How does a binder hold on to a patch of β-strands that mixes greasy side chains with charged ones? It has to cover the nonpolar surface snugly while leaving the charges and exposed backbone either a partner or access to water. That is the problem posed here by the ATP synthase epsilon chain from Bacteroidales.

Target sequence: MLQLVIVSPSGVVSRTAVEKVSFPGEMGAFTVLQGHAPLVSGLVRGEIVYAADGREERVGIVGGFVKVCRDEVEACVEIDAAKN

The starting design is a helical minibinder of 94 residues: SNEFIKLLLRAAKGDFTEREFTMIFSAAFVGGDGSLFDFYVILKELAKKLDKDTKAYKIVRKYLRRFRRFAKPMGKYYGIDEEKIKEVLSELDQ

Computed backbone of the complex, before any changes:
Amino acid sequence: MLQLVIVSPSGVVSRTAVEKVSFPGEMGAFTVLQGHAPLVSGLVRGEIVYAADGREERVGIVGGFVKVCRDEVEACVEIDAAKN
Amino acid sequence: SNEFIKLLLRAAKGDFTEREFTMIFSAAFVGGDGSLFDFYVILKELAKKLDKDTKAYKIVRKYLRRFRRFAKPMGKYYGIDEEKIKEVLSELDQ
């Protein structure tokens, strides 16, 4: 399982273990699975999509940043209030 | 580290795209144990040292402006002392 944390200026949006998570990256959308190479990326407007125990969750964002390392996924984001 | 910043300063003198700069930054940064809060601190140090007429400087300034509002919540998440967070933020008021 990946350890996902999503933080906004208001506080922690999500902190959960996930099987995979997708991000709207500046270089294109990408999906993180267990064993993903280390990465820091800027994020653009879009949705963060993740699955945990058969449930798909979507978090609409305006932008942000993500770091991936050793199955830990850390994102800081501005929430798109119109989509949440 | 100081060696990471030196590498980025040399790379920034080239005619790099934003993508190329971000890839070099990611490879060098993530090899350490730094958090997203450290990413913000490193961007601040780069901005002090980069030539303001370079594409790299504009990219770093863009990221600093976008990331500034996350510094406090990320610092709190990692348990960073609030005085330290305030100190970092106060240094960027210009």
């Amino acid at each position: 399982m990946l350890q996902l944390v999503i933080v906004s200026p208001s506080g922690v949006v999500s902190r959960t273990a996930v099987e995979k998570v997708s991000f709207p990256g500046e270089m294109g959308a990408f999906t993180v699975l267990q064993g993903h190479a280390p990465l820091v990326s800027g994020l653009v407007r879009g949705e963060i999509v993740y699955a945990a125990d058969g449930r798909e969750e979507r978090v609409g964002i305006v932008g942000g940043f993500v770091k991936v390392c050793r199955d830990e996924v850390e994102a800081c984001v501005e929430i798109d209030a119109a989509k949440n | 580290s100081n060696e990471f910043i030196k590498l980025l300063l040399r790379a920034a003198k080239g005619d790099f795209t934003e993508r190329e700069f971000t890839m070099i930054f990611s490879a060098a940064f993530v090899g350490g144990d730094g958090s997203l809060f450290d990413f913000y601190v490193i961007l601040k140090e780069l901005a002090k040292k980069l030539d303001k007429d370079t594409k790299a400087y504009k990219i770093v300034r863009k990221y600093l402006r976008r990331f500034r509002r996350f510094a406090k919540p990320m610092g709190k998440y990692y348990g960073i002392d609030e005085e330290k967070i305030k100190e970092v933020l106060s240094e960027l008021d210009q």

Every structure and outcome below is a computed prediction, untested by experiment. Mutations are always in the binder, and each design is compared with the baseline, the best design so far.

What is the verdict on R69S/P73K? Strongly detrimental, by prediction. In helix 4 of the binder, P73 rests on target V7, S8 and P9, while R69 only grazes target P9 and E78. The variant has no reliable bound pose. A long, charged lysine may fit badly where compact proline sat, though the serine could share the blame.

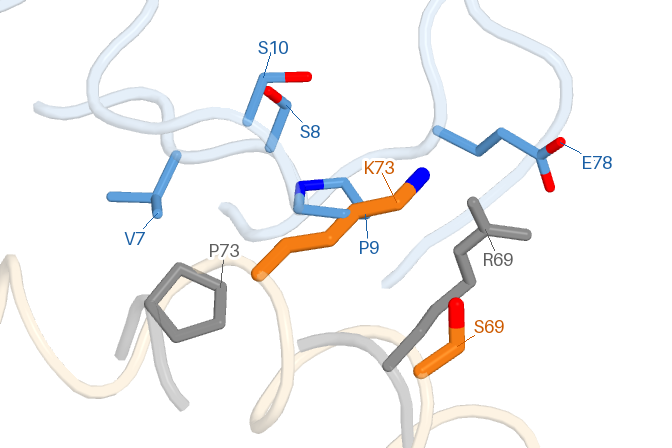
P73K and R69S, overlaid on the earlier pose near target V7, S8, P9 and E78, with old side chains gray, new ones orange and target residues blue. The close-ups each come from a single predicted structure, whose polar contacts are dashed; the description keeps to bonds found in a majority of the models.

Would you keep L36N/F70W or drop it? Drop it; predicted binding suffers badly. L36, in helix 3, lies against target F65, K67 and E74 through C76. F70, in helix 4, covers target P9, G64 and C76 through E78. No convincing complex emerges, perhaps because one broad hydrophobic contact turns polar while the other must make room for a larger ring.

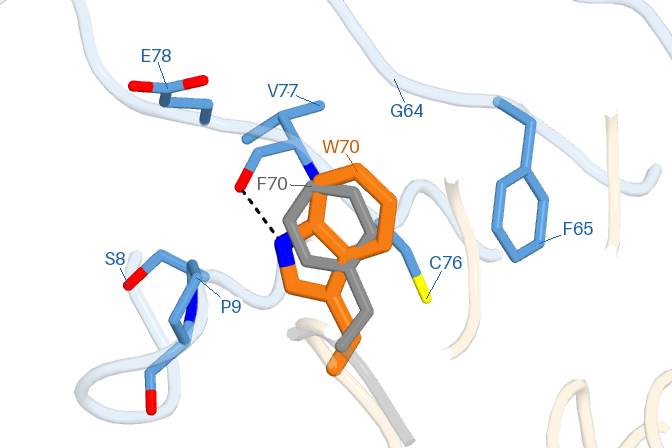
F70W beside target P9, G64, C76, V77 and E78.

S35N/F67M: keep or toss? Keep; modelled binding improves, and this becomes the baseline. Loop position 35 only brushes target K67 and E74 with either side chain. In helix 4, M67 retains phenylalanine's contact with target F65 but gives up C76. Binder F39 also leaves target F65, and binder R66 loses a hydrogen bond to target G64. Flexible methionine may settle more easily, but these contacts do not explain the gain.

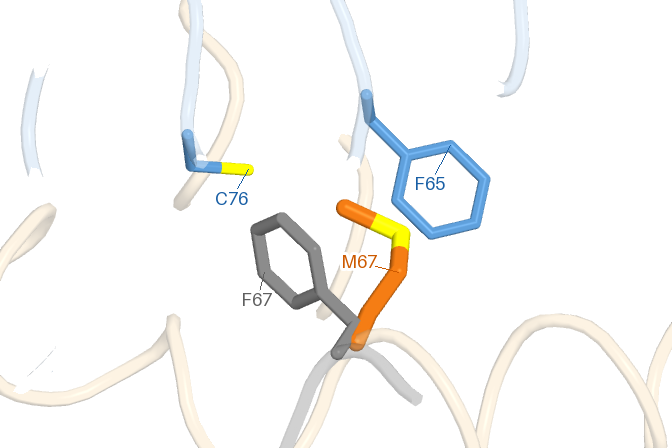
F67M beside target F65 and C76.

Could L36I/P73H cost the binder some of its grip? Yes, the predicted grip loosens. I36 trades target A75 and C76 for F65, V66 and E74, with a backbone hydrogen bond to E74. H73 swaps target S8 for C76, and binder F70 slips off target P9. The branched isoleucine or the bulkier histidine may be shifting the fit; new contacts need not mean better ones.

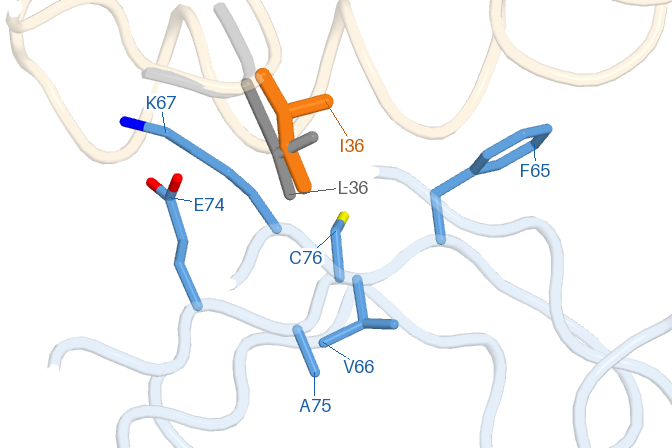
L36I among target F65, V66, K67, E74, A75 and C76.

Relative to the baseline, would G32R/F39M raise or lower binding? Neither; predicted binding stays about level, so the baseline stands. The backbone of loop residue G32 hydrogen-bonds to target R70, whereas R32 finds no lasting partner. In helix 3, M39 leans on target V40 just as phenylalanine does, suggesting that an aromatic ring is optional there.

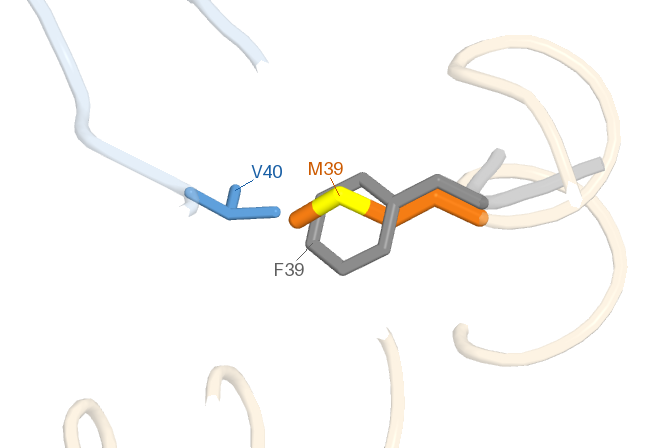
F39M beside target V40.

Is P73A/M74L expected to enhance or reduce affinity? It is expected to enhance it, and both mutations carry forward. A73 keeps target P9 and releases S8; L74 keeps target C76 and releases V7. Binder R66 regains its hydrogen bond to the backbone of target G64. Alanine stays small and suits a helix better than proline, which may help helix 4 seat itself, although leucine's share cannot be separated.

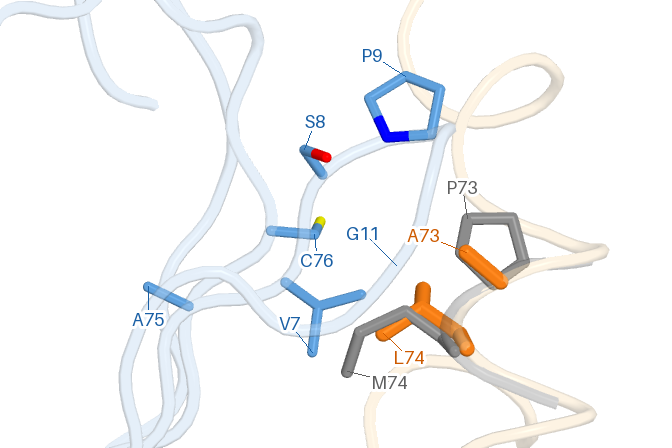
P73A and M74L near target V7, S8, P9 and C76.

The verdict on F70R/Y77T? Predicted to be severely detrimental. F70 covers target P9, G64, C76 and V77, and farther along helix 4, Y77 spreads over target V5, V7 and V12. With both rings gone, no trustworthy pose remains. Arginine brings charge to a mostly nonpolar patch, and threonine is probably too short to span the valines.

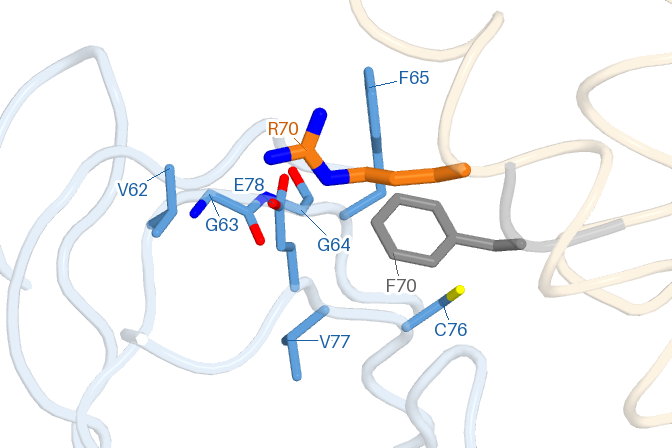
F70R near target G64, C76, V77 and E78.

Would you keep or drop F70L/Y77H? Drop it; computed binding suffers. L70 still reaches target P9, C76 and V77 but misses G64, and H77 touches only V7 of the three target valines. Binder R66 loses its bond to target G64 too. Despite a few new contacts elsewhere, the smaller side chains appear to cover this surface less well.

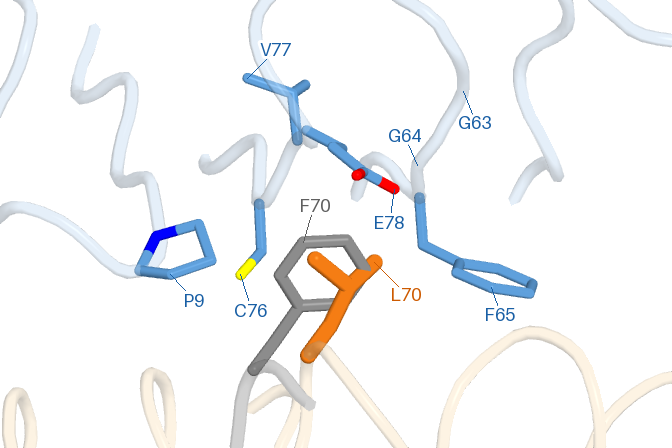
L70 replacing F70 near target P9, G64, C76 and V77.

Keep or toss V30A/R69K? Keep; predicted binding improves, giving a new baseline. In helix 2, A30 touches target L39 as well as valine's partner, P38. K69 preserves the salt bridge that arginine now makes with target E78 and lies against target P9. Binder T22, G32 and F70 gain contacts with target M27, K67 and E78, respectively. One reading is that the smaller alanine lets the binder sit closer.

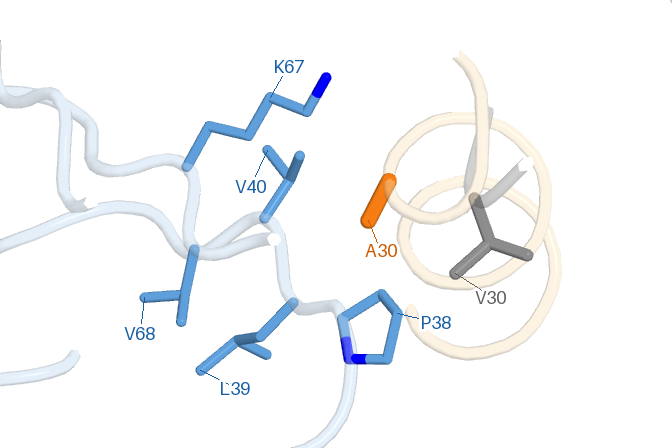
V30A beside target P38, L39 and V40.

Could L36P/A73G weaken the binder's hold? Yes, the predicted hold weakens drastically. L36 had rested on target K67, A75 and C76, and A73 on target P9; now the binder has no dependable placement. Proline removes leucine's reach and a backbone NH, while glycine removes a methyl group and loosens the helix. Either might be responsible.

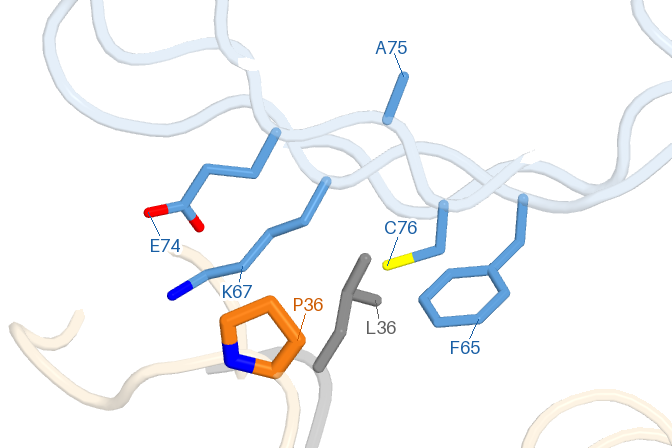
L36P near target K67, A75 and C76.

Against the baseline, would L36I/F39L be expected to raise or lower binding? Lower it, and by a wide margin. I36 again leaves target A75 and bonds to E74 through its backbone, while L39 hardly reaches target V40. Binder T22 and M23 lose target M27, and binder Y63 loses its hydrogen bond to target E26. Altered shapes in helix 3 seem to disturb distant parts of the interface.

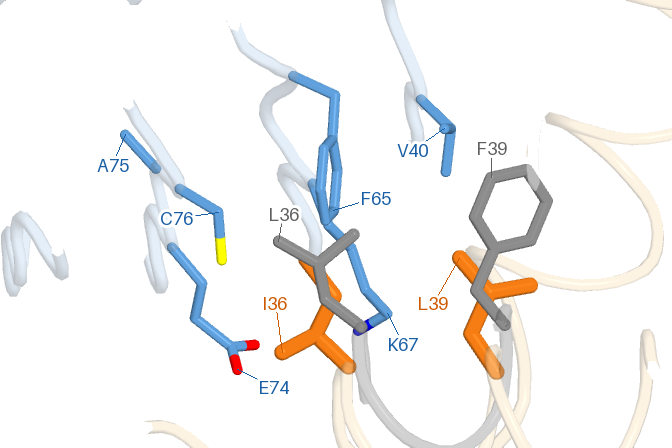
L36I and F39L near target V40, F65, K67, E74 and C76.

Should A30Q/K69L enhance or reduce affinity? It is expected to reduce it. Q30 only skims target P38 and loses L39. L69 keeps target P9 but cannot form a salt bridge with E78. Binder T22 and M23 come off target M27, and binder E18 approaches the like charge of target E26. Crowding by glutamine and the lost charge pair are both plausible causes.

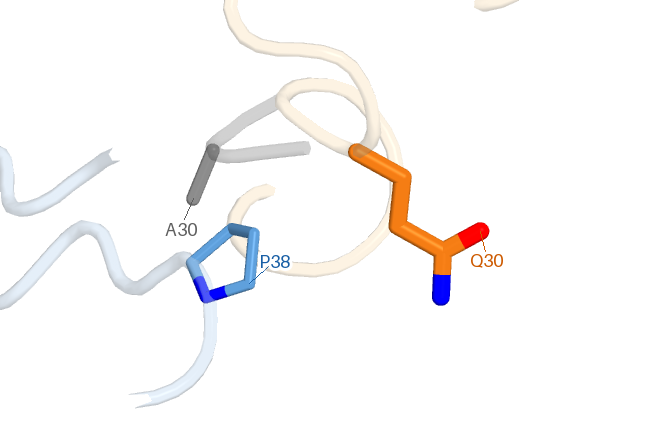
A30Q beside target P38, with the old binder overlaid on the new pose.

And the verdict on R19W/Y78N? Roughly neutral in the prediction, so neither mutation is adopted. W19, in helix 2, rests on target M27 as arginine does. N78, in helix 4, keeps tyrosine's hydrogen bond to target E74 but not its packing, and binder L36 picks up contact with that glutamate. Both positions seem tolerant when their main interaction survives.

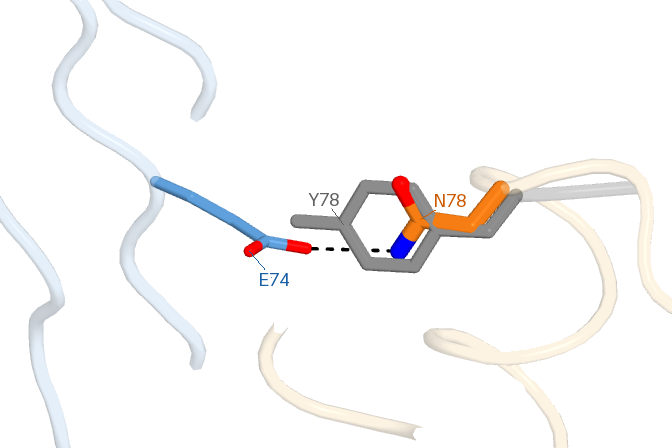
Y78N beside target E74.

Would you keep R19K/R66E or drop it? Either way; modelled binding scarcely shifts, and the baseline stays. K19 still touches target M27. E66, in helix 4, stays on target F65 but forfeits arginine's salt bridge to target E26 and hydrogen bond to the L43 backbone. Binder K62 pairs with target E26 instead, which may cushion the charge reversal.

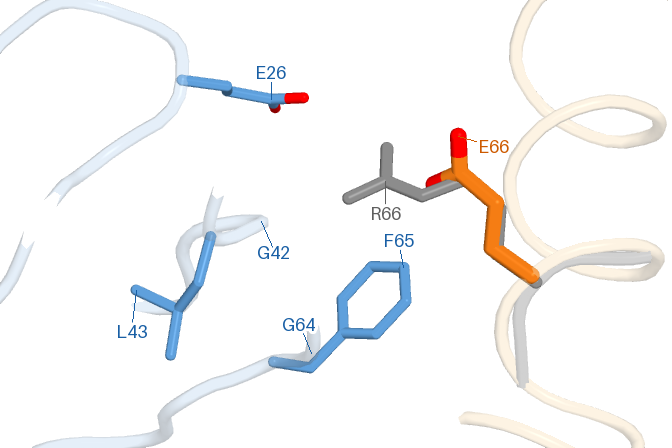
R66E near target E26, L43 and F65.

R66L/R68E: keep or toss? Toss; predicted binding worsens sharply. L66 lies on target G64 and F65 without arginine's polar bonds, and binder K62 again pairs with target E26. Position 68 has no consistent target contact before or after. Binder M23, L36 and Y78 all lose packing. The design with E66 tolerated losing the same polar bonds, so leucine's greasy bulk or an indirect effect of E68 is a likelier explanation.

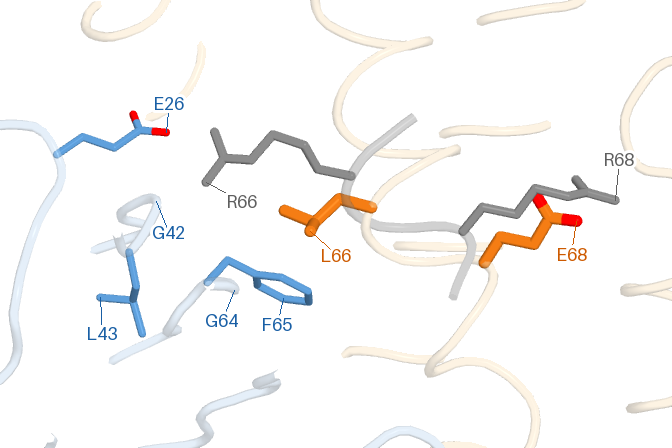
R66L and R68E, with target E26, L43, G64 and F65.

Could L8V/T22I cost the binder any grip? No, the computed grip tightens, and both mutations are kept. Position 8, in helix 1, makes no lasting target contact with either residue. I22, in helix 2, meets target M27 as threonine does, but with a larger, wholly nonpolar side chain. That plausibly suits methionine better, though V8 could contribute through the binder's fold.

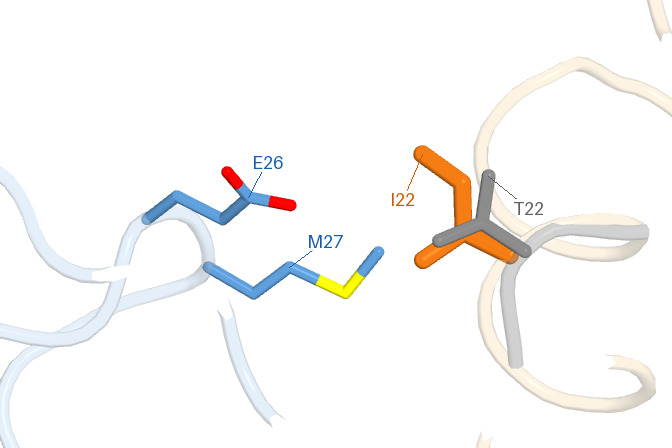
T22I beside target E26 and M27.

This design, carrying L8V/T22I/V30A/S35N/F67M/R69K/P73A/M74L, is the best overall. It is predicted to bind far better than the start, with a confidently modelled interface.

Final sequence: SNEFIKLVLRAAKGDFTEREFIMIFSAAFAGGDGNLFDFYVILKELAKKLDKDTKAYKIVRKYLRRMRKFAKALGKYYGIDEEKIKEVLSELDQ

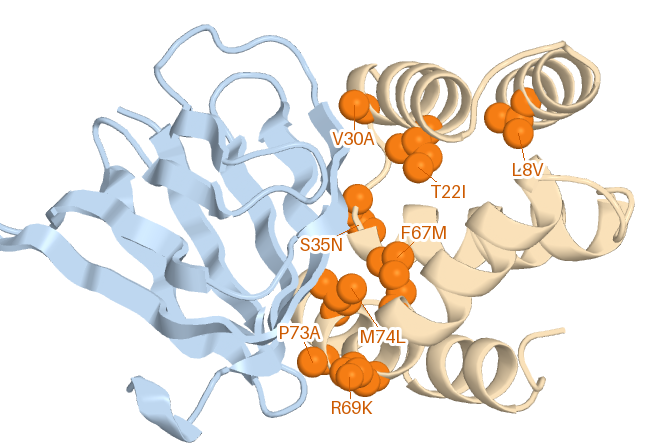
The final complex, with the target pale blue, the binder pale orange and side chains that differ from the start as orange spheres.

What, then, does this target want? Remembering that mutations were tried in pairs, the predictions favor well-fitted hydrophobic cover of its strands: binder L36 against target K67, A75 and C76, binder F70 across target P9, G64 and C76 through E78, and binder Y77 over the target's valines. Around these, they favor binder M67 on target F65, binder L74 on target C76, binder I22 on target M27, and phenylalanine or methionine at binder 39 on target V40. Small alanines suit binder positions 30 and 73, facing target P38 and P9.

Among polar contacts, the predictions favor a positive side chain at binder 69 for target E78, a positive partner for target E26 from binder 66 or 62, and a hydrogen-bond donor at binder 78 for target E74. Binder position 19 appears permissive. They argue against replacing binder L36, F70 or Y77, putting long or bulky side chains at 30 or 73, using glycine at 73, and combining L66 with E68.